# Mutating a nanobody against Redoxin

The target, Redoxin: MSSLFRRNATKASRTPQTSKAPQTPTAPQDRHVTLIRKPGCHLCDDAQAVIEKVCGDLGVPWEKKDITQDPQLHDQYWEQIPVVLVDGEQHTFWRVNEERLRKALTE

The starting nanobody, numbered sequentially along the chain: QLQLVESGGGLVQAGGSLRLSCTASGSIDEMGWFRQGPGKEREFVASIDWSDGSTYYVDSVKGRFTISRDNAKNTLYLQMNSLKSEDTAVYYCAAKSADEYDYYPHWGKGTRVTVSS

In silico complex, binder last:
């Protein structure tokens, strides 16, 4: 008679599961990629080319946002651009690795 | 906390050479150099992937600047040859941490390079 292995069962949250990965992969057309960039940015052009290729191949909608058109966006991101968001969460910044982006969008 | 310490800036005549160094105090995914010239925005210069050593350069410095690293010393270098007055800028070391939850670049304080004619 021992119940020491149930110490964590007292939490209200079923799991303080820090596993961010949903167990159900979202279909590509239900995903969204956002590129945060500015005009005249060489790294941003490179990132956009990767996003165009990957999102085109997978059928994932994407958009770009220009930090010069939004002061709050500028204040938040000007040192990091380009920034890539997947479903509103930051995936990477500066260079975009094609294979990592594909994995993020299909898993 | 990832910290970056730069050195090597100074005054040099056009056509001369200078070598910048930056030592990092943590695990690195990528490091690079940016620069900010008078009245200009900060711009990318060169970077190196820390795992495989792949390098990338802005066109204006290709053939004149060489980025390199020493993994044992966790140190990034920029060899700048054939310097031009247009290269005058504050040069910033920048790093992307290997920690996947560290989403923001880390910046050095900058080192000034002045190229005189």
């Amino acid at each position: 008679m021992s119940s020491l292995f149930r110490r964590n069962a007292t939490k209200a949250s079923r799991t303080p599961q820090t596993s961010k990965a949903p167990q159900t992969p979202t279909a590509p057309q239900d995903r969204h990629v956002t590129l945060i960039r500015k005009p005249g940015c060489h790294l941003c052009d490179d990132a956009q080319a990767v996003i165009e290729k990957v999102c085109g191949d997978l059928g994932v909608p994407w958009e770009k946002k220009d930090i010069t058109q939004d002061p709050q966006l500028h204040d938040q991101y000007w040192e990091q651009i380009p920034v890539v968001l997947v479903d509103g969460e930051q995936h990477t910044f500066w260079r975009v690795n094609e294979e990592r982006l594909r994995k993020a969008l299909t898993e | 906390q990832l910290q970056l310490v730069e050195s090597g800036g100074g005054l040099v005549q056009a056509g001369g050479s200078l070598r910048l160094s930056c030592t990092a105090s943590g695990s690195i995914d990528e490091m690079g150099w940016f620069r900010q010239g008078p009245g200009k925005e900060r711009e990318f210069v060169a970077s190196i992937d820390w795992s495989d050593g792949s390098t990338y350069y802005v066109d204006s410095v290709k053939g004149r600047f060489t980025i390199s690293r020493d993994n044992a010393k966790n140190t990034l270098y920029l060899q700048m040859n054939s310097l031009k007055s247009e290269d005058t800028a504050v040069y910033y070391c920048a790093a992307k941490s290997a920690d996947e939850y560290d989403y923001y670049p880390h910046w050095g304080k900058g080192t000034r390079v002045t190229v005189s004619s």

All structures and binding outcomes here were computed, and none was measured.

## Asparagine in place of Tyr103

With asparagine in place of Tyr103, in the nanobody's CDR3 loop, predicted affinity stayed about level. Both residues hydrogen-bonded to the target's Gln80 and Gln90 through their backbone, which may explain why the side chain mattered little. The starting design remained the parent sequence.

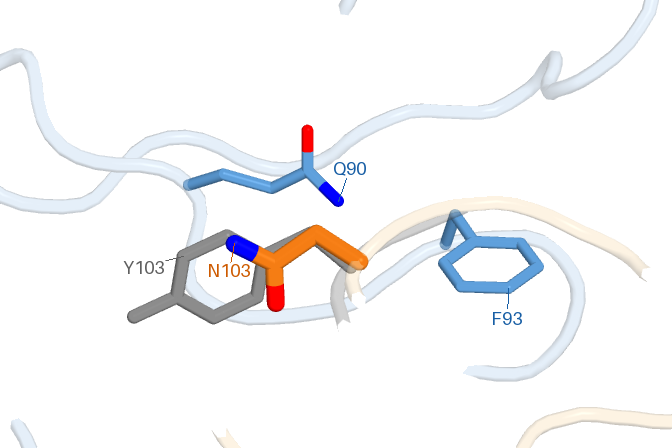
Asparagine (orange) in place of Tyr103 (gray), with the target's Gln90 and Phe93 (blue). In every panel, a dashed line is a polar contact in that particular model; the description keeps to bonds found in a majority of the models.

## Isoleucine in place of Tyr56

Owing to isoleucine in place of Tyr56, at the edge of CDR2, the modelled complex strengthened. Tyrosine had only grazed the target's Asp46, whereas isoleucine nestled against Leu43, Asp46 and Arg95, suggesting that a compact hydrophobic group fitted better. The binder's Glu30 also gained contact with target Trp94, and its Ser54 formed hydrogen bonds to Arg95. This mutant became the parent sequence.

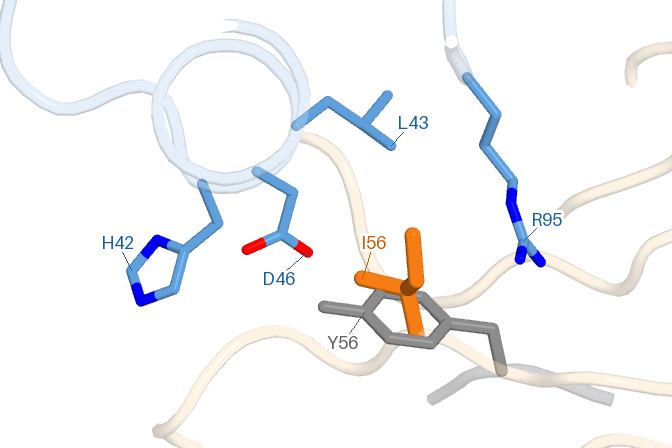
Isoleucine in place of Tyr56, with target His42, Leu43, Asp46 and Arg95.

## Aspartate at 55, tyrosine at 56 and tryptophan at 105

This mutant put aspartate in place of Thr55, tyrosine in place of Ile56 and tryptophan in place of Pro105. All told, it was predicted to bind far more weakly, and was dropped. No reliable binding arrangement emerged. Pro105, in CDR3, had rested against the target's Gln80, Phe93 and Trp94, where tryptophan may have been too bulky, though no single mutation could be blamed.

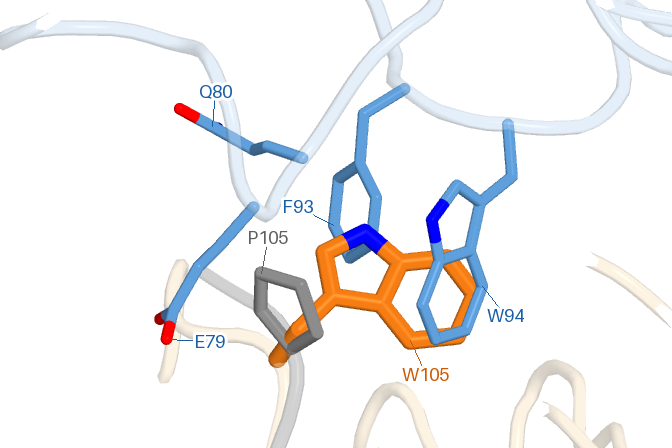
Tryptophan in place of Pro105, overlaid on the parent pose beside target Gln80, Phe93 and Trp94.

## Tyrosine at 56 and 100, and glutamate at 104

With tyrosine in place of both Ile56 and Glu100, and glutamate in place of Tyr104, predicted affinity sank below that of the parent sequence. Tyr56 touched target Arg95 but missed Leu43 and Asp46, Glu104 only skimmed Gln80 and Phe93, and position 100 made no lasting contact either way.

The nanobody shifted. Its Lys96 gained a hydrogen bond to the backbone of target Arg95, but its Ser54 lost its bonds to that residue, and its Arg42 lost a salt bridge to target Glu79. The mutations' effects could not be separated, and none was kept.

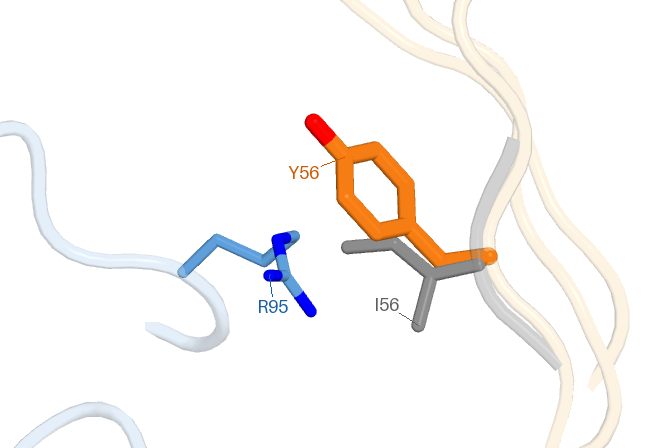
Tyrosine in place of Ile56 beside target Arg95, with the parent overlaid on the new pose.

## Tyrosine in place of Glu30

Owing to tyrosine in place of Glu30, in CDR1, the predicted complex weakened sharply. Glutamate had lain against the target's Trp94 and Arg95, but the mutant could not be placed with confidence. Trading a negative charge beside arginine for a bulky ring was a plausible cause. Glu30 stayed.

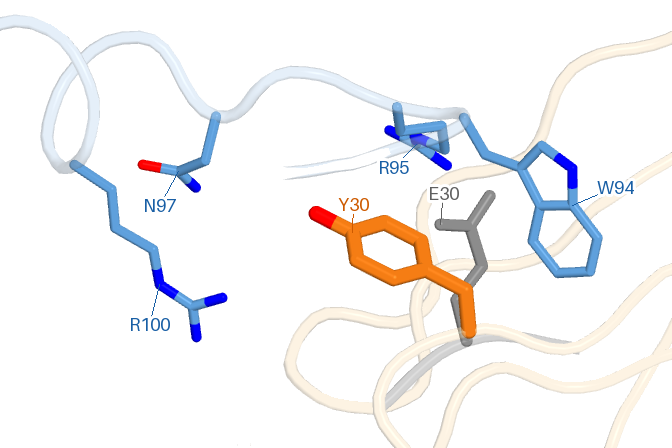
Tyrosine in place of Glu30, overlaid on the parent pose near target Trp94 and Arg95.

## Leucine in place of Ala94

The mutant with leucine in place of Ala94 was, all told, expected to bind far more weakly. At the base of CDR3, alanine's methyl group had sat against the target's Trp94. Leucine left the binding mode unresolved, probably for lack of room, and was discarded.

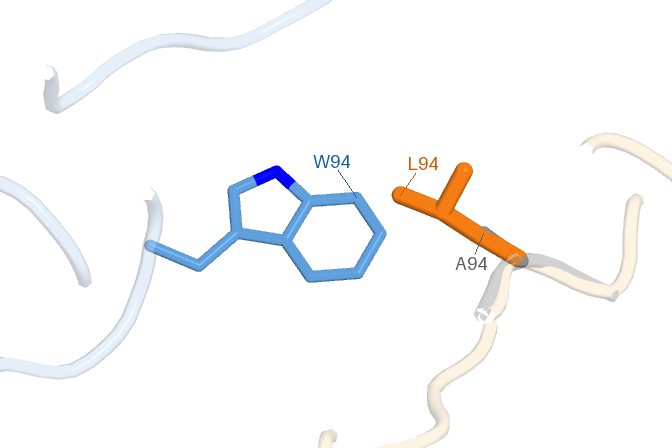
Leucine in place of Ala94, overlaid on the parent pose beside target Trp94.

## Asparagine in place of Pro105

With asparagine in place of Pro105, computed affinity fell. Asparagine preserved the packing against target Gln80, Phe93 and Trp94 and added a hydrogen bond to the backbone of Glu79. However, the binder's Val58 and Asp59 lost hold of target His42, so the local gain may have been outweighed elsewhere. Proline was retained.

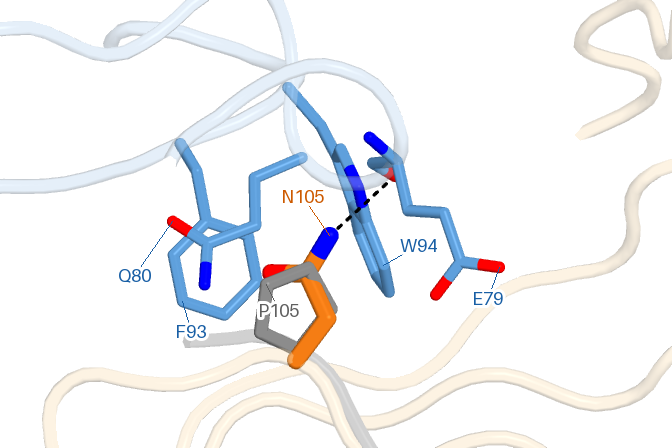
Asparagine in place of Pro105 near target Glu79, Gln80, Phe93 and Trp94, with the parent overlaid on the new pose.

## Arginine at 30, glycine at 49 and valine at 95

Owing to the combination of arginine in place of Glu30, glycine in place of Asp49 and valine in place of Ala95, the modelled complex weakened greatly and had no dependable geometry. Glu30 had pressed against target Trp94 and Arg95, while the other two made only glancing contacts. Removing two acids and adding a positive charge near Arg95 may have caused repulsion. The parent sequence stood.

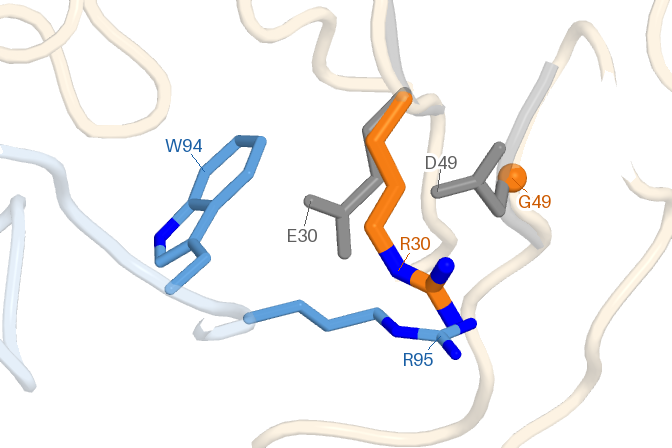
Arginine in place of Glu30 and glycine in place of Asp49, overlaid on the parent pose near target Trp94 and Arg95.

## Tyrosine in place of Lys96

Overall, the mutant with tyrosine in place of Lys96 was predicted to bind much more weakly. This CDR3 lysine had hydrogen-bonded to the target's Thr92 and the backbone of Phe93 while lying along Phe93 and Trp94. A rigid ring probably could not mimic that flexible chain and charged tip. The mutant found no convincing placement and was set aside.

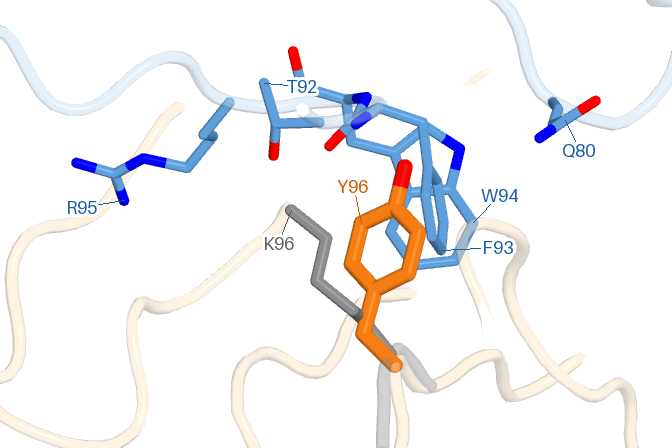
Tyrosine in place of Lys96, overlaid on the parent pose near target Thr92, Phe93 and Trp94.

## Leucine in place of Pro105

With leucine in place of Pro105, predicted affinity dropped far below that of the parent sequence. Proline's fit against target Gln80, Phe93 and Trp94 gave way to an uncertain structure. Hydrophobicity alone seemed insufficient, and proline's compact ring or its restraint of the backbone may have mattered. Pro105 stayed.

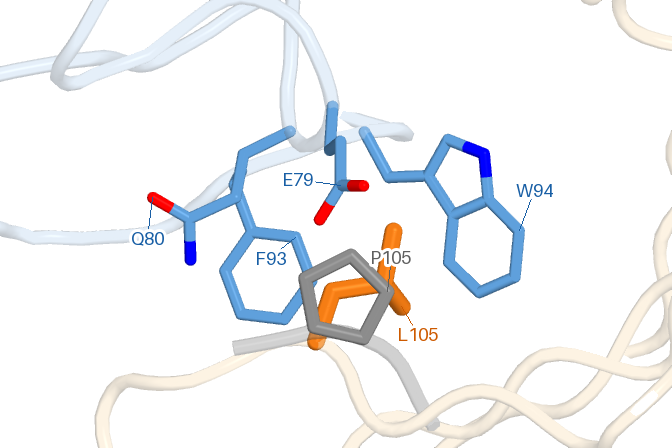
Leucine in place of Pro105, with target Glu79, Gln80, Phe93 and Trp94.

## Lysine in place of Tyr104

Owing to lysine in place of Tyr104, the computed complex strengthened. Tyrosine had leaned on target Gln80, whereas lysine merely brushed Gln80 and Phe93, and the binder's Val58 lost contact with target His42. The contacts did not explain the gain. This mutant became the parent sequence.

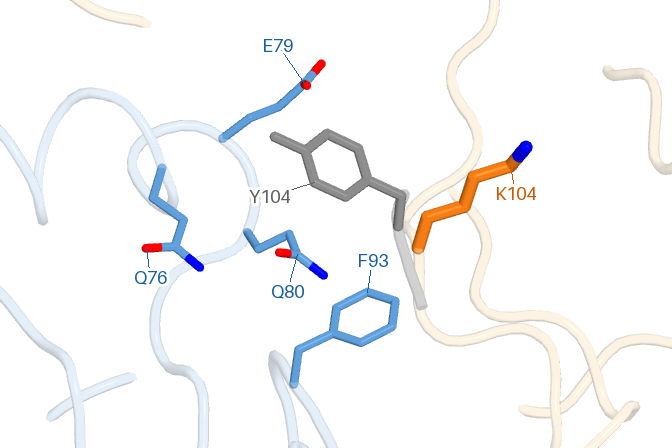
Lysine in place of Tyr104, with target Gln76, Glu79, Gln80 and Phe93.

## Aspartate at 47, glycine at 54 and serine at 104

This mutant carried aspartate in place of Ser47, glycine in place of Ser54 and serine in place of Lys104. All told, it was predicted to bind more strongly.

Just before CDR2, Ser47 had hardly reached target Arg95, but aspartate formed a salt bridge with it and touched Leu43. Gly54 kept the backbone hydrogen bond to Arg95 while giving up serine's side-chain bond, and position 104 stayed peripheral. The binder's Glu30 and Asp49 also gained contacts with Arg95, as did its Ile56 with target Asp46. The new charge pair was a plausible contributor, but was never tested alone. All three mutations were carried forward.

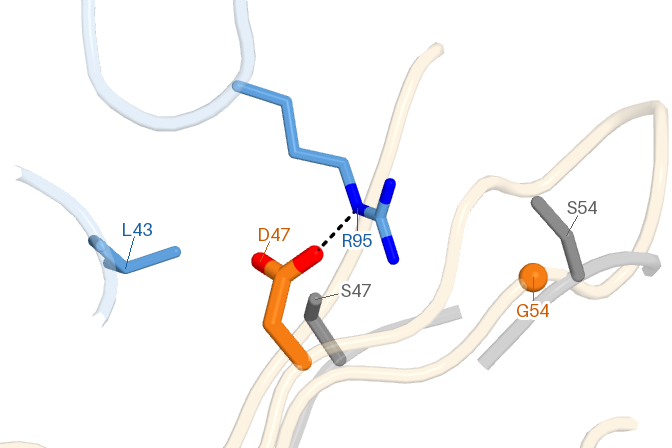
Aspartate in place of Ser47 and glycine in place of Ser54, with target Leu43 and Arg95.

## Tyrosine at 54, isoleucine at 104 and histidine at 105

With tyrosine in place of Gly54, isoleucine in place of Ser104 and histidine in place of Pro105, expected affinity fell steeply. The structure was too uncertain to show what became of Gly54's bond to target Arg95 or of proline's packing. Earlier mutants made the loss of proline a suspect, without clearing the other mutations. None was kept.

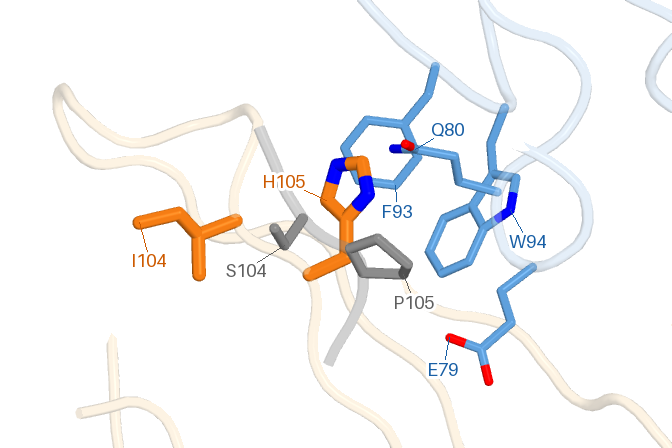
Histidine in place of Pro105 and isoleucine in place of Ser104, overlaid on the parent pose near target Gln80, Phe93 and Trp94.

## Valine in place of Ala94

Owing to valine in place of Ala94, the modelled complex weakened severely. Valine still met target Trp94, but the binder's Phe34, Val58 and Trp107 lost their packing against target Trp94, His42 and Glu79, respectively. Even modest extra bulk appeared to disturb the surrounding fit, and alanine stayed.

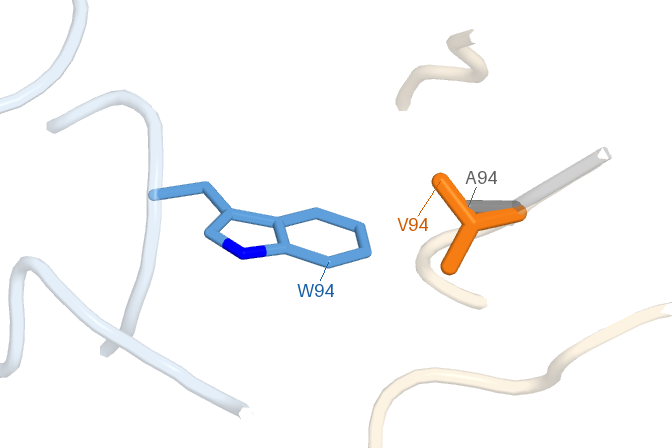
Valine in place of Ala94 beside target Trp94, with the parent overlaid on the new pose.

## Leucine in place of Tyr103

Overall, the mutant with leucine in place of Tyr103 was predicted to bind more strongly. Leucine kept the backbone hydrogen bonds to target Gln80 and Gln90, along with the packing against Gln90. Farther away, the binder's Glu41 gained a hydrogen bond to target His74 and its Arg42 settled against Trp78, while its Val58 and Asp59 each lost a contact with His42. A subtle resettling of the interface may have helped. This became the parent sequence.

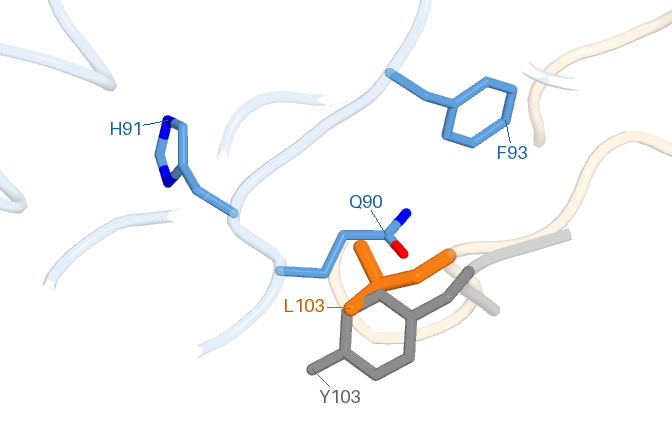
Leucine in place of Tyr103, with target Gln90, His91 and Phe93.

## Aspartate in place of Glu100

With aspartate in place of Glu100, predicted affinity stayed roughly level. Either acid formed a salt bridge with the target's Arg100, suggesting that chain length mattered little here. The binder's Glu41 lost its hydrogen bond to target His74 without evident cost. The parent sequence was unchanged.

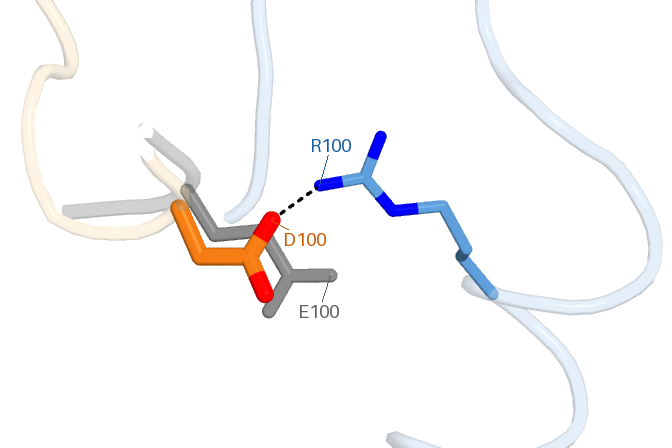
Aspartate in place of Glu100, with target Arg100.

## Aspartate in place of Ala94

Owing to aspartate in place of Ala94, the predicted complex weakened. Contact with target Trp94 persisted, but the binder's Arg42 parted from target Trp78, and target His42 traded contact with the binder's Ile56 for Val58. A larger, charged group probably suited this tight aromatic spot less well than a methyl. The mutation was not kept.

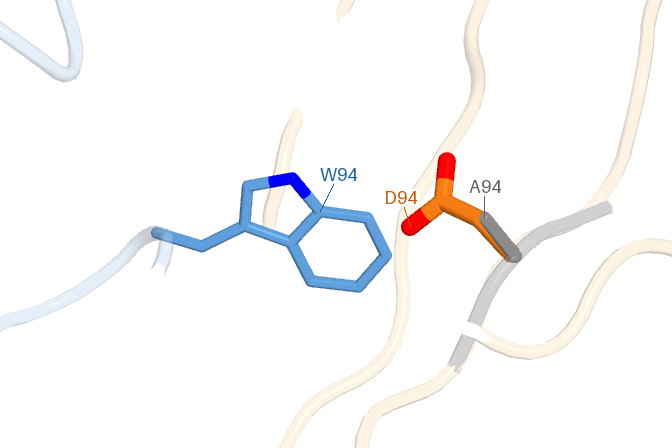
Aspartate in place of Ala94, with target Trp94.

## What Redoxin wants from a binder

The best design carried Asp47, Gly54, Ile56, Leu103 and Ser104. It was predicted to bind far better than the starting nanobody, with a confidently modelled interface.

Its sequence: QLQLVESGGGLVQAGGSLRLSCTASGSIDEMGWFRQGPGKEREFVADIDWSDGGTIYVDSVKGRFTISRDNAKNTLYLQMNSLKSEDTAVYYCAAKSADEYDLSPHWGKGTRVTVSS

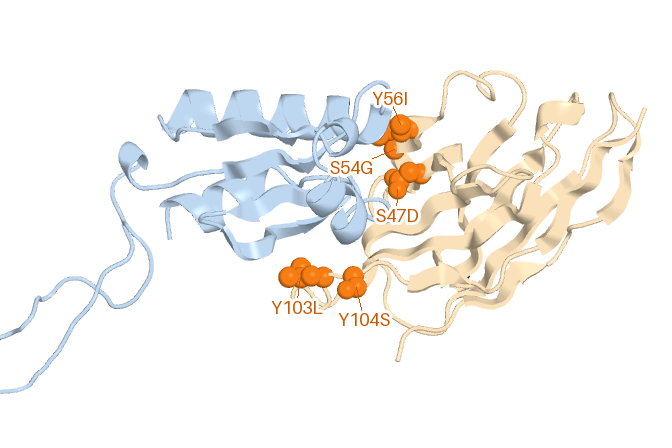
The final complex, with Redoxin pale blue, the nanobody pale orange and the mutated side chains as orange spheres.

The predictions favored a close fit around the target's Phe93 and Trp94. On the binder, that meant a tiny alanine at 94, a hydrogen-bonding lysine at 96 and a proline at 105, supported by the aromatic Phe34 and Trp107. Around target Arg95, they favored acids at binder positions 30, 47 and 49, with a compact hydrophobic isoleucine at 56.

Further salt bridges joined the binder's Asp29 and Glu100 to target Arg100, and its Arg42 to target Glu79. Binder positions 103, which bonded through its backbone, and 104, which ended up scarcely touching the target, allowed more variety.

The predictions argued against enlarging the binder's Ala94, replacing its Pro105, putting tyrosine in place of Lys96, or exchanging Glu30 for a bulky residue without its negative charge.